Designing a nanobody against a PepSY domain protein

The target is a PepSY domain-containing protein from Alphaproteobacteria. The starting nanobody sits against one of its helices and the loop that follows. Every structure and verdict here comes from computation, and no affinity has been measured.

Target sequence: MRKSLAILFLFATLGATGLARADEDDCTVPMAQWQPREAVQRVAAEQGVTVRRIKIDDGCYQINGRDASGRKVEIKVNPQTLEVIDIEYDD

Starting nanobody: QVQLQESGGGLVQPGGSLRLSCAASGRTVSDSAVSWFRQAPGKEREFVAVANLLAGVYFYADSVQGRFTVSRDDAKNTVYLQMNSLKPEDTAVYYCAIRPLLGRNPGQEYWGQGTQVTVSS

In silico complex, binder last:
């Protein structure tokens, strides 16, 4: 999915809803090309992460889980290539 | 040089069991992610299981969950795939692969030559 088009709130006074800003999604993969959730669970295991939940955020898969030391971790994964885009620790 | 040797394949009746071995040399399995894949004739290679042996995290494909178990013997530098309640659809060449986790990127993935498992009545 392409980023949403930027919308300048300055046009709100024209009586029509303007275009939304298009640059918020980190992944822009059409849903037909997404890998299944099982592949994402495999990625988590390879990263040493025990999965609590997999969700979709910013157009990407997001793994919520714990690392080997028990620390909460969030991993963002490209849904087509399965590349790890970002890893965040969240207490 | 990293080498992997699979063994333990064979012919078994439905409902039977086999244990596959993946013996590694040149790298320690305990610092690696070890995976099992299988490929049936005319099909794409299919993920079976992965074990991150450094972190102690395991994951299995839905099709084998509850029937297959990965285990390890660090002293022998060997990983096992215990396959229980085998079905004809489990017939395939089984491969192990190792990816060392310690050291720097890019991690090289190394593959064995495969071992044939045939489940037939």
């Amino acid at each position: 999915m392409r980023k949403s088009l930027a919308i300048l709130f300055l046009f709100a006074t024209l009586g029509a809803t303007g275009l939304a800003r298009a640059d918020e999604d980190d992944c822009t993969v059409p849903m037909a090309q997404w890998q299944p959730r099982e592949a994402v669970q495999r990625v988590a295991a390879e990263q040493g992460v025990t999965v609590r939940r997999i969700k979709i955020d910013d157009g990407c898969y997001q793994i919520n889980g714990r690392d080997a030391s028990g620390r909460k971790v969030e991993i963002k994964v490209n849904p087509q290539t399965l590349e790890v885009i970002d890893i965040e620790y969240d207490d | 040089q990293v080498q992997l040797q699979e063994s333990g394949g064979g012919l078994v009746q439905p409902g039977g069991s086999l244990r596959l071995s993946c013996a590694a040399s040149g790298r320690t399995v305990s610092d690696s992610a070890v995976s099992w894949f299988r490929q049936a004739p005319g099909k794409e290679r299919e993920f079976v299981a992965v074990a991150n042996l450094l972190a102690g995290v395991y994951f299995y494909a839905d099709s084998v969950q509850g029937r297959f178990t990965v285990s390890r013997d660090d002293a022998k530098n060997t990983v096992y795939l215990q396959m229980n309640s085998l079905k004809p659809e489990d017939t395939a060449v089984y491969y192990c692969a190792i990816r060392p986790l310690l050291g720097r990127n890019p991690g090289q993935e190394y593959w064995g030559q495969g071992t044939q498992v045939t489940v037939s009545s």

Residues are numbered sequentially along each chain, without an antibody numbering scheme. In the nanobody's CDR2 loop, Phe59 rests on target Glu38, Gln41 and Arg42, Val57 covers target Ala45 and Gly48, and Asn52 hydrogen-bonds to the backbone of target Glu46. Each candidate makes replacements in the nanobody and is compared with its parent, the best design so far.

What happens with valine in place of Leu54, aspartate in place of Gly56 and isoleucine in place of Leu102? The candidate is predicted to bind far worse, with no reliable placement on the target. None of these positions had a steady contact, so the contacts offer no explanation. Losing a flexible glycine might disturb CDR2.

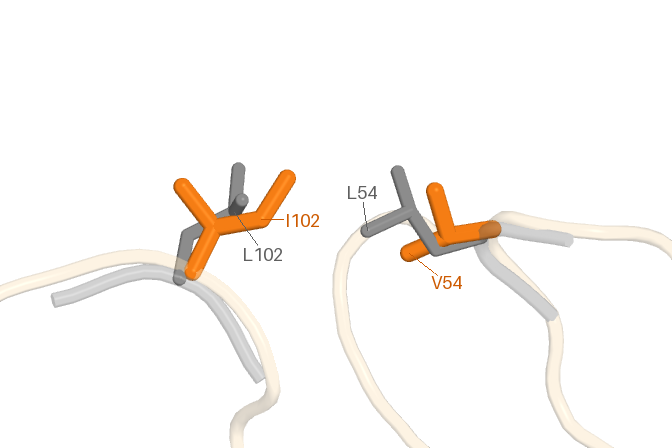
Valine in place of Leu54 and isoleucine in place of Leu102, with no target residue close enough to draw; close-ups show old side chains gray, new ones orange and target residues blue. Only one of the repeated predictions is pictured each time, with dashes for its possible hydrogen bonds; only those that persist from model to model count as bonds in the text.

How about asparagine in place of Phe59 and threonine in place of Arg99? This pair is predicted to bind far worse, and its position is uncertain. Asparagine lacks the broad ring that lay across target Glu38, Gln41 and Arg42. Arg99, in CDR3, only grazed target Glu46, but its positive charge may have mattered too.

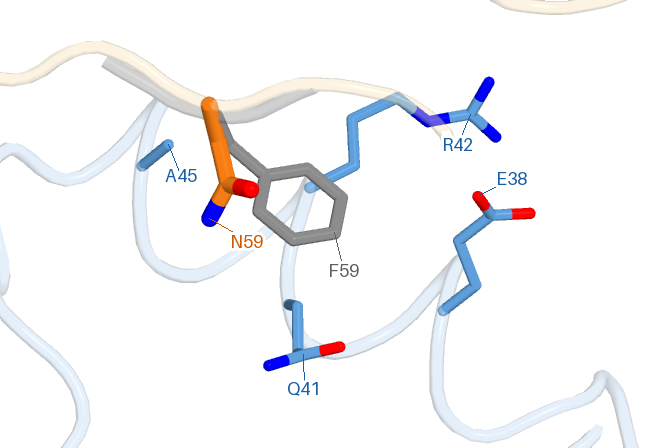
Asparagine in place of Phe59, overlaid by target Glu38, Gln41, Arg42 and Ala45.

What do leucine in place of Val57 and histidine in place of Phe59 do? Predicted binding is far worse, without a dependable pose. Leucine adds bulk where valine met target Ala45 and Gly48, while histidine offers the helix a smaller, more polar ring. Either could spoil the fit.

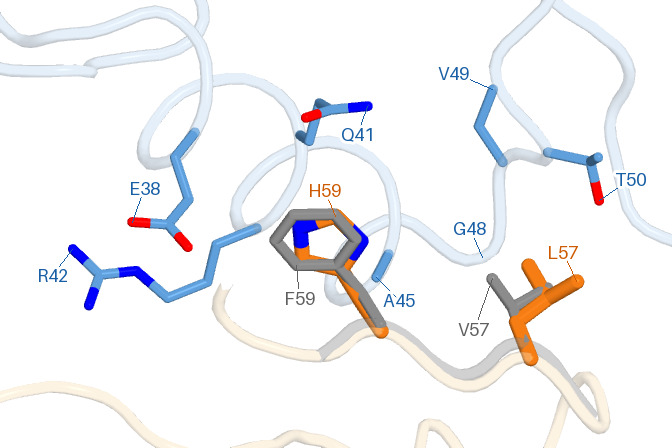
Leucine in place of Val57 and histidine in place of Phe59, overlaid by target Glu38, Gln41, Arg42, Ala45 and Gly48.

What comes of isoleucine in place of Val50, threonine in place of Val57 and isoleucine in place of Leu101? The trio is predicted to bind far worse and cannot be placed with confidence. Val50 and Leu101 only brushed the target helix. Threonine keeps Val57's shape but brings a hydroxyl to a nonpolar contact, which may be costly.

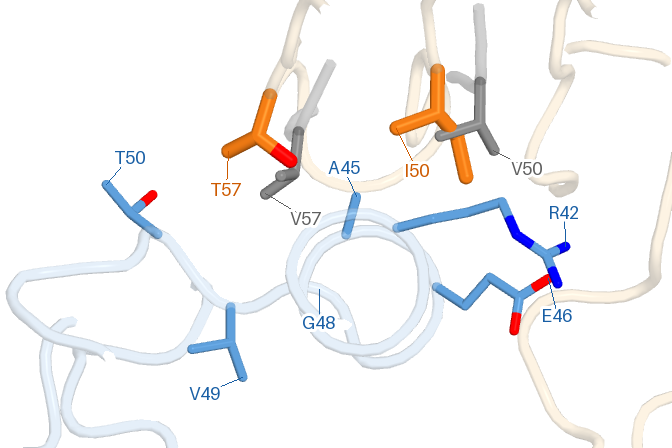
Isoleucine in place of Val50 and threonine in place of Val57, near target Arg42, Ala45, Glu46 and Gly48.

How do tyrosine in place of Phe59 and alanine in place of Arg99 fare? They are predicted to bind far worse, with no trustworthy arrangement. Tyrosine preserves the ring that covered the helix, so either its hydroxyl is unwelcome or removing the charge near target Glu46 is costly, or both.

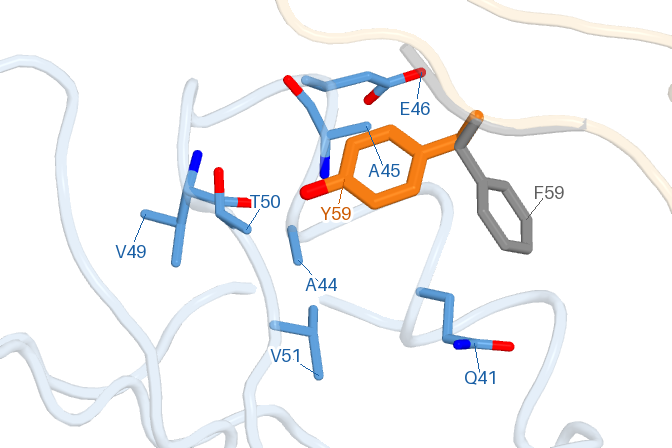
Tyrosine in place of Phe59, overlaid by target Gln41, Ala44, Ala45 and Glu46.

What about serine in place of Asn52 and asparagine in place of Arg99? This candidate is predicted to bind far worse, its pose unresolved. Serine may be too short to keep Asn52's bond to the target Glu46 backbone or its contact with target Gly48, and position 99 again loses its charge.

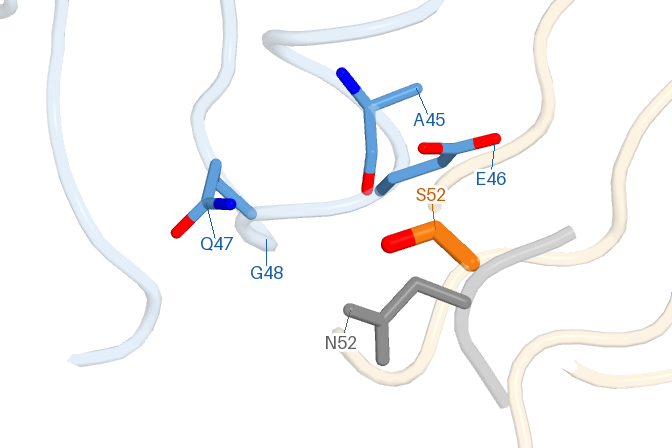
Serine in place of Asn52, overlaid by target Ala45, Glu46, Gln47 and Gly48.

What follows from isoleucine in place of Arg99 and asparagine in place of Gly107? The design is predicted to bind far worse, and no convincing complex emerges. Gly107 had no steady contact, so suspicion falls on putting a nonpolar side chain near the acidic target Glu46.

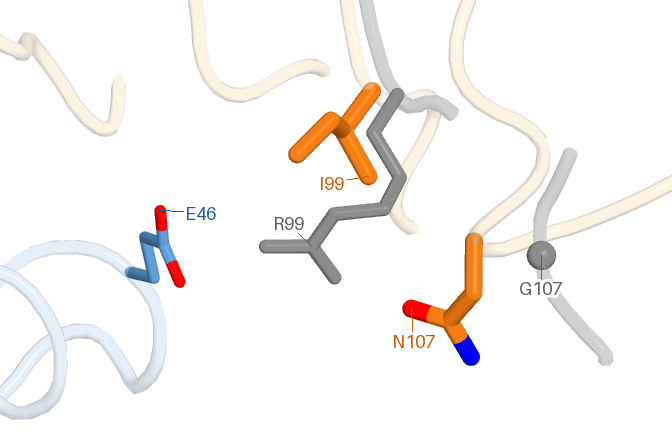
Isoleucine in place of Arg99 and asparagine in place of Gly107, with target Glu46.

How does the nanobody do with phenylalanine in place of Leu102 and tyrosine in place of Gln108? It is predicted to bind better and becomes the parent. Where glutamine made no steady contact, Tyr108 lies against target Glu46 and hydrogen-bonds to it, a natural role for a ring tipped with a hydroxyl. Nanobody Arg104 also gains contact with target Val84 and hydrogen bonds to the backbone there and at target Ile85. Position 102 still has no steady contact, though it might help shape CDR3.

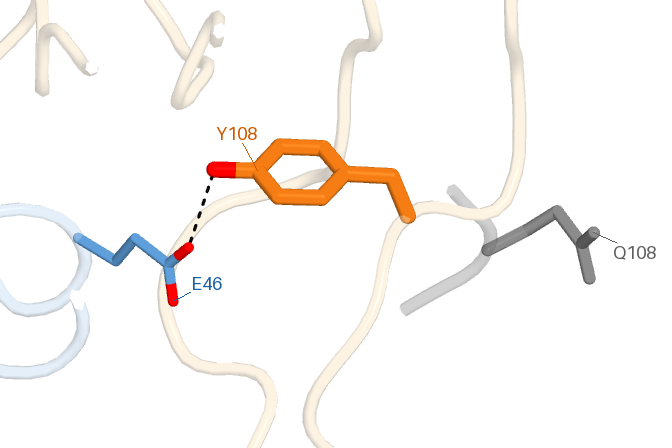
Tyrosine in place of Gln108, overlaid by target Glu46.

What of isoleucine in place of Val29, glutamine in place of Asn52 and proline in place of Gly103? Together they are predicted to bind far worse, with no settled pose. Asn52 bonded to the target Glu46 backbone, and the Gly103 backbone to target Gln47, while Val29 had no steady contact. The contacts cannot tell us which replacement is responsible.

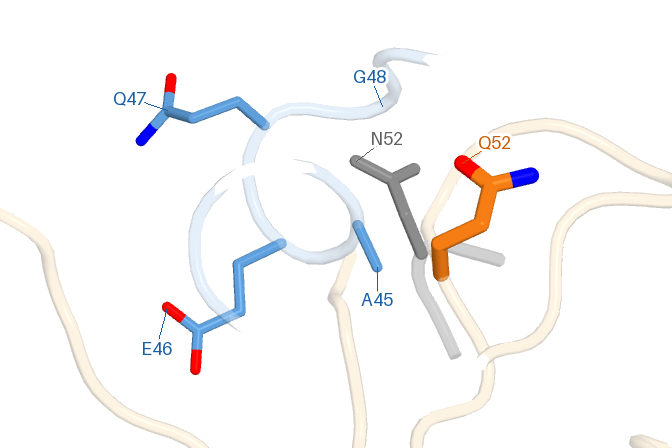
Glutamine in place of Asn52, overlaid by target Ala45, Glu46, Gln47 and Gly48.

What happens with valine in place of Ala33 and proline in place of Gly103? This pair is predicted to bind better, and both are carried forward. In CDR1, valine presses against target Glu46, which alanine scarcely reached. That may offset some losses: Pro103 only skims target Gln47, and Tyr108 keeps its bond to target Glu46 but stops resting on it. Nanobody Arg104 trades packing on target Val84 for a further bond to its backbone. Proline, then, need not be ruinous here.

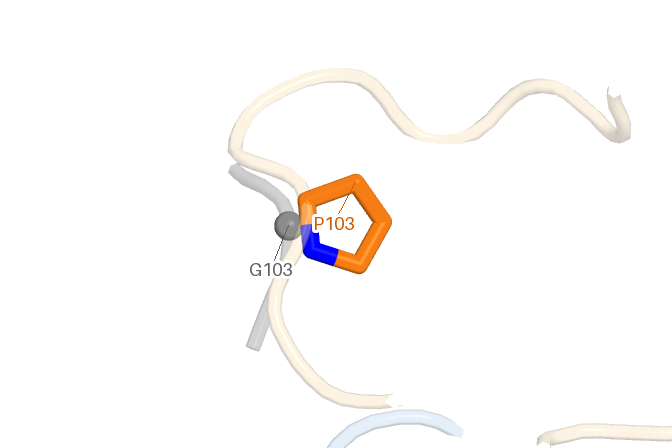
Proline in place of Gly103, with no target residue close enough to draw.

How about serine in place of Phe59 and asparagine in place of Arg99? The result is predicted to bind far worse and lacks a reliable pose. In this parent, Arg99 lies against target Glu46 and forms a salt bridge with it. Neutral asparagine cannot pair charges, and little serine cannot cover the helix as phenylalanine did.

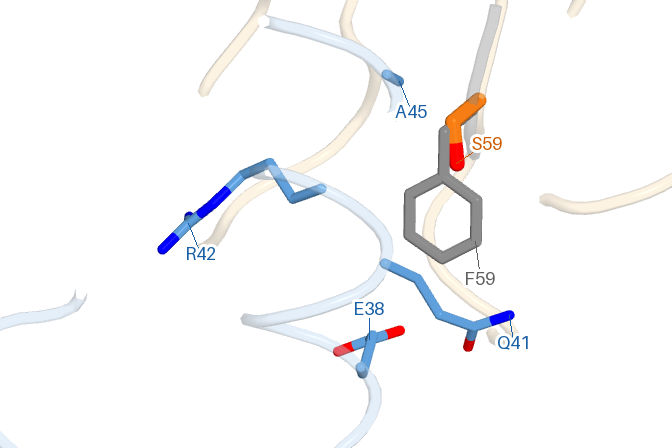
Serine in place of Phe59, overlaid by target Glu38, Gln41, Arg42 and Ala45.

What do methionine in place of Val57 and alanine in place of Phe59 bring? Binding is predicted to be far worse, with the placement in doubt. Both remain nonpolar, which suggests shape matters: alanine removes the ring from the helix, and methionine puts a long chain over target Ala45 and Gly48.

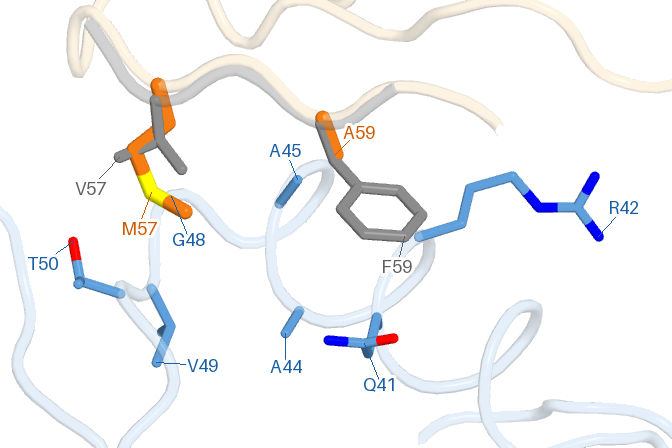
Methionine in place of Val57 and alanine in place of Phe59, overlaid by target Gln41, Arg42, Ala45 and Gly48.

What comes of tyrosine in place of both Phe59 and Arg99? The candidate is predicted to bind far worse, without a credible pose. Tyrosine cannot reproduce Arg99's salt bridge with target Glu46. Because position 99 changes again, tyrosine's own effect at 59 remains unknown.

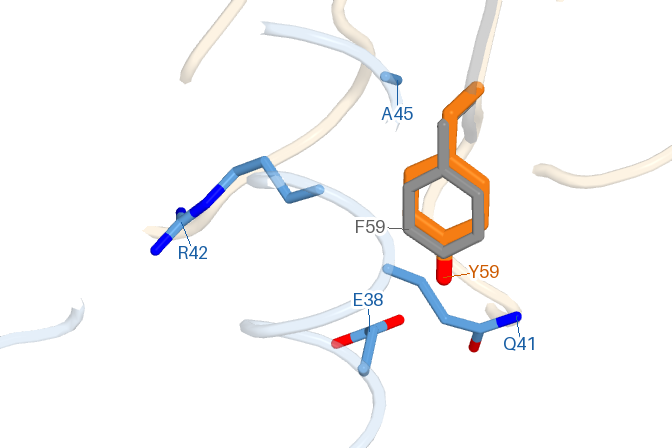
Tyrosine in place of Phe59, overlaid by target Glu38, Gln41, Arg42 and Ala45.

How do isoleucine in place of Val50, tyrosine in place of Arg99 and alanine in place of Tyr108 fare? They are predicted to bind far worse, and the complex is poorly defined. Target Glu46 is deprived of both its charged partner and Tyr108's hydroxyl, a likelier cause than enlarging the lightly touching Val50.

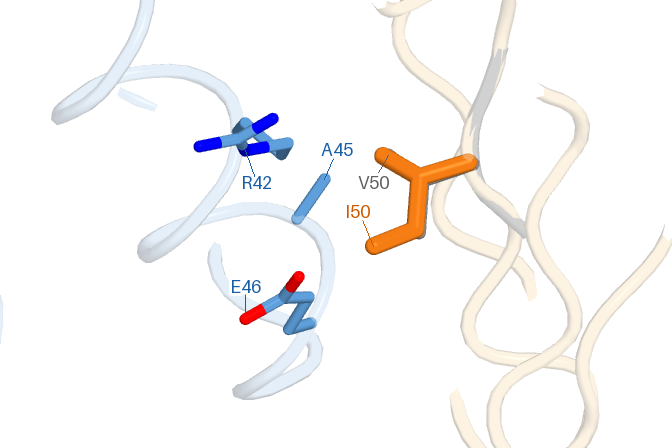
Isoleucine in place of Val50, overlaid by target Arg42, Ala45 and Glu46.

What about serine in place of Asn52, tyrosine in place of Leu101 and lysine in place of Tyr108? This design is predicted to bind worse. Tyr101 rests on target Gln47 and bonds to its backbone, where leucine had no steady contact. But Ser52 loses the bond to the target Glu46 backbone, and Lys108, despite its charge, finds no steady partner. Nanobody Arg104 also loses a bond to target Val84, and nanobody Pro106 leaves target Leu82. The losses apparently outweigh the gain.

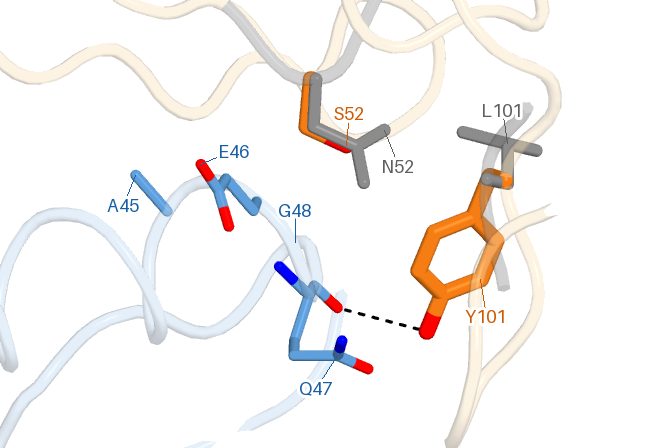
Serine in place of Asn52 and tyrosine in place of Leu101, near target Ala45, Glu46, Gln47 and Gly48.

What follows from leucine in place of Phe59, tyrosine in place of Pro106 and histidine in place of Tyr108? The combination is predicted to bind far worse, with no dependable placement. It alters the ring on the helix, the proline against target Leu82 and the hydrogen-bond partner of target Glu46 at once, so the blame cannot be divided.

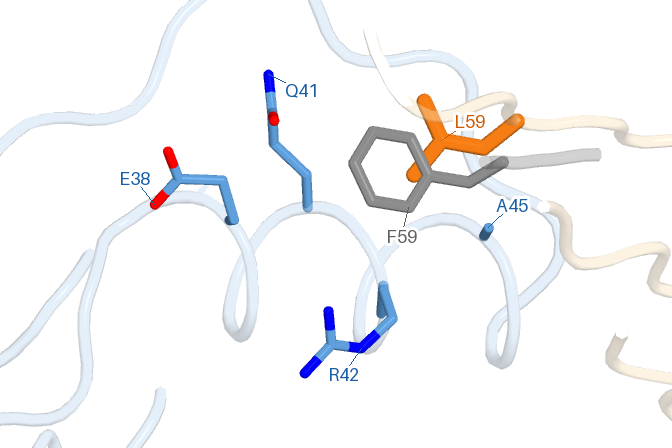
Leucine in place of Phe59, near target Glu38, Gln41, Arg42 and Ala45.

How about arginine in place of Ala55 and leucine in place of Arg99? Predicted binding is far worse, and the pose is uncertain. Arginine may crowd the spot where alanine met target Gly48, and leucine cannot form a salt bridge with target Glu46.

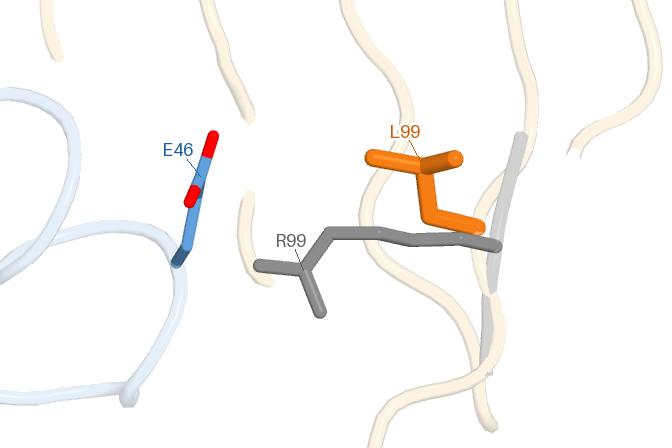
Leucine in place of Arg99, overlaid by target Glu46.

What happens with glutamine in place of Asn52, asparagine in place of Gly56 and lysine in place of Arg99? The candidate is predicted to bind better and takes over as parent. Lysine keeps both the packing and the salt bridge with target Glu46, suggesting that position 99 needs a positive charge on a long side chain. Gln52 rests on target Glu46 and Gly48 without asparagine's backbone bond, position 56 still has no steady contact, and nanobody Arg104 loses a bond to target Val84. The contacts show what is tolerated but leave the gain unexplained.

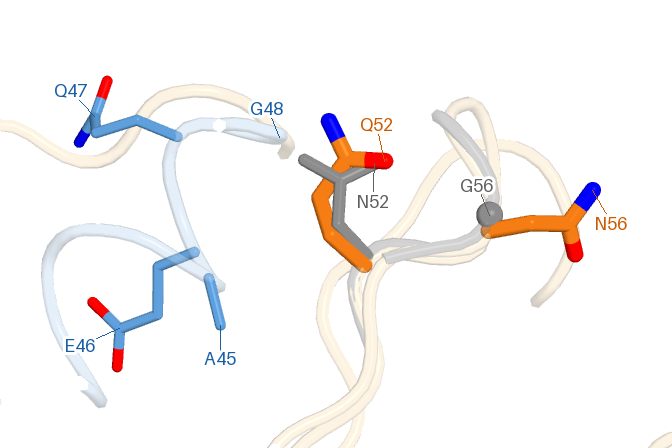
Glutamine in place of Asn52 and asparagine in place of Gly56, near target Ala45, Glu46, Gln47 and Gly48.

What do glycine in place of Pro103, histidine in place of Asn105 and asparagine in place of Gly107 do? They are predicted to bind better, and all are kept. His105 hydrogen-bonds to target Glu83, which asparagine hardly touched, plausibly because the ring reaches farther toward the acid. Pro103 had by now settled against target Glu46 and bonded through its backbone to target Gln47; glycine keeps only the bond. Position 107 still has no steady contact, while nanobody Asp62 regains a backbone bond to target Glu38.

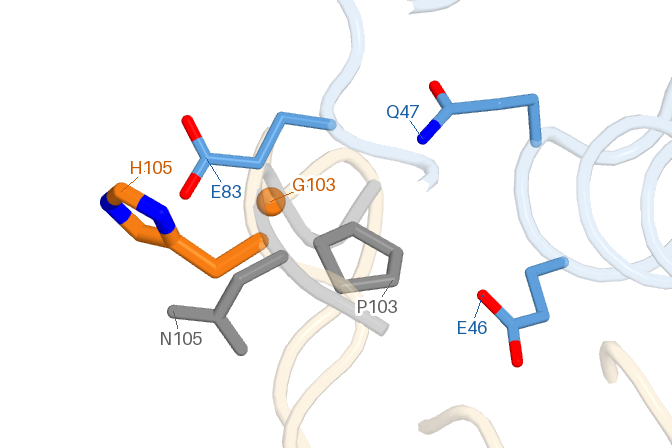
Glycine in place of Pro103 and histidine in place of Asn105, with target Glu46, Gln47 and Glu83.

That candidate is the best overall. It has a confidently modelled interface and is predicted to bind far better than the start, carrying Val33, Gln52, Asn56, Lys99, Phe102, His105, Asn107 and Tyr108.

Final nanobody: QVQLQESGGGLVQPGGSLRLSCAASGRTVSDSVVSWFRQAPGKEREFVAVAQLLANVYFYADSVQGRFTVSRDDAKNTVYLQMNSLKPEDTAVYYCAIKPLFGRHPNYEYWGQGTQVTVSS

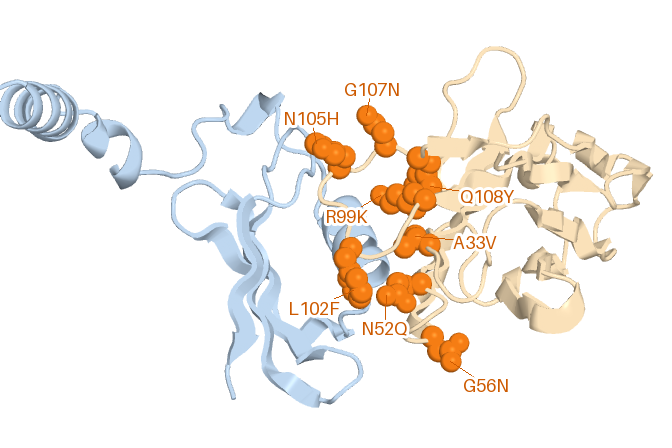
The final complex, with the target pale blue, the nanobody pale orange and side chains that differ from the start as orange spheres.

So what does this target want? The predictions favor surrounding target Glu46 with a long, positive side chain at nanobody position 99, tyrosine's hydroxyl at 108, and packing from Val33 and Gln52. Along the helix, they favor keeping nanobody Phe59 and framework Phe47 against target Arg42, with compact, nonpolar Ala55 and Val57 over target Gly48. They also favor a CDR3 that bonds to target Gln47 through position 103 and reaches the stretch from target Leu82 to Ile85 through Arg104, a hydrogen-bonding His105 and Pro106.

The predictions argue against a neutral residue at nanobody position 99 and against replacing Phe59, Val57 or Tyr108. Every candidate that made such a change is predicted to bind worse or far worse, although each carried other replacements, so these are patterns and no single effect is isolated.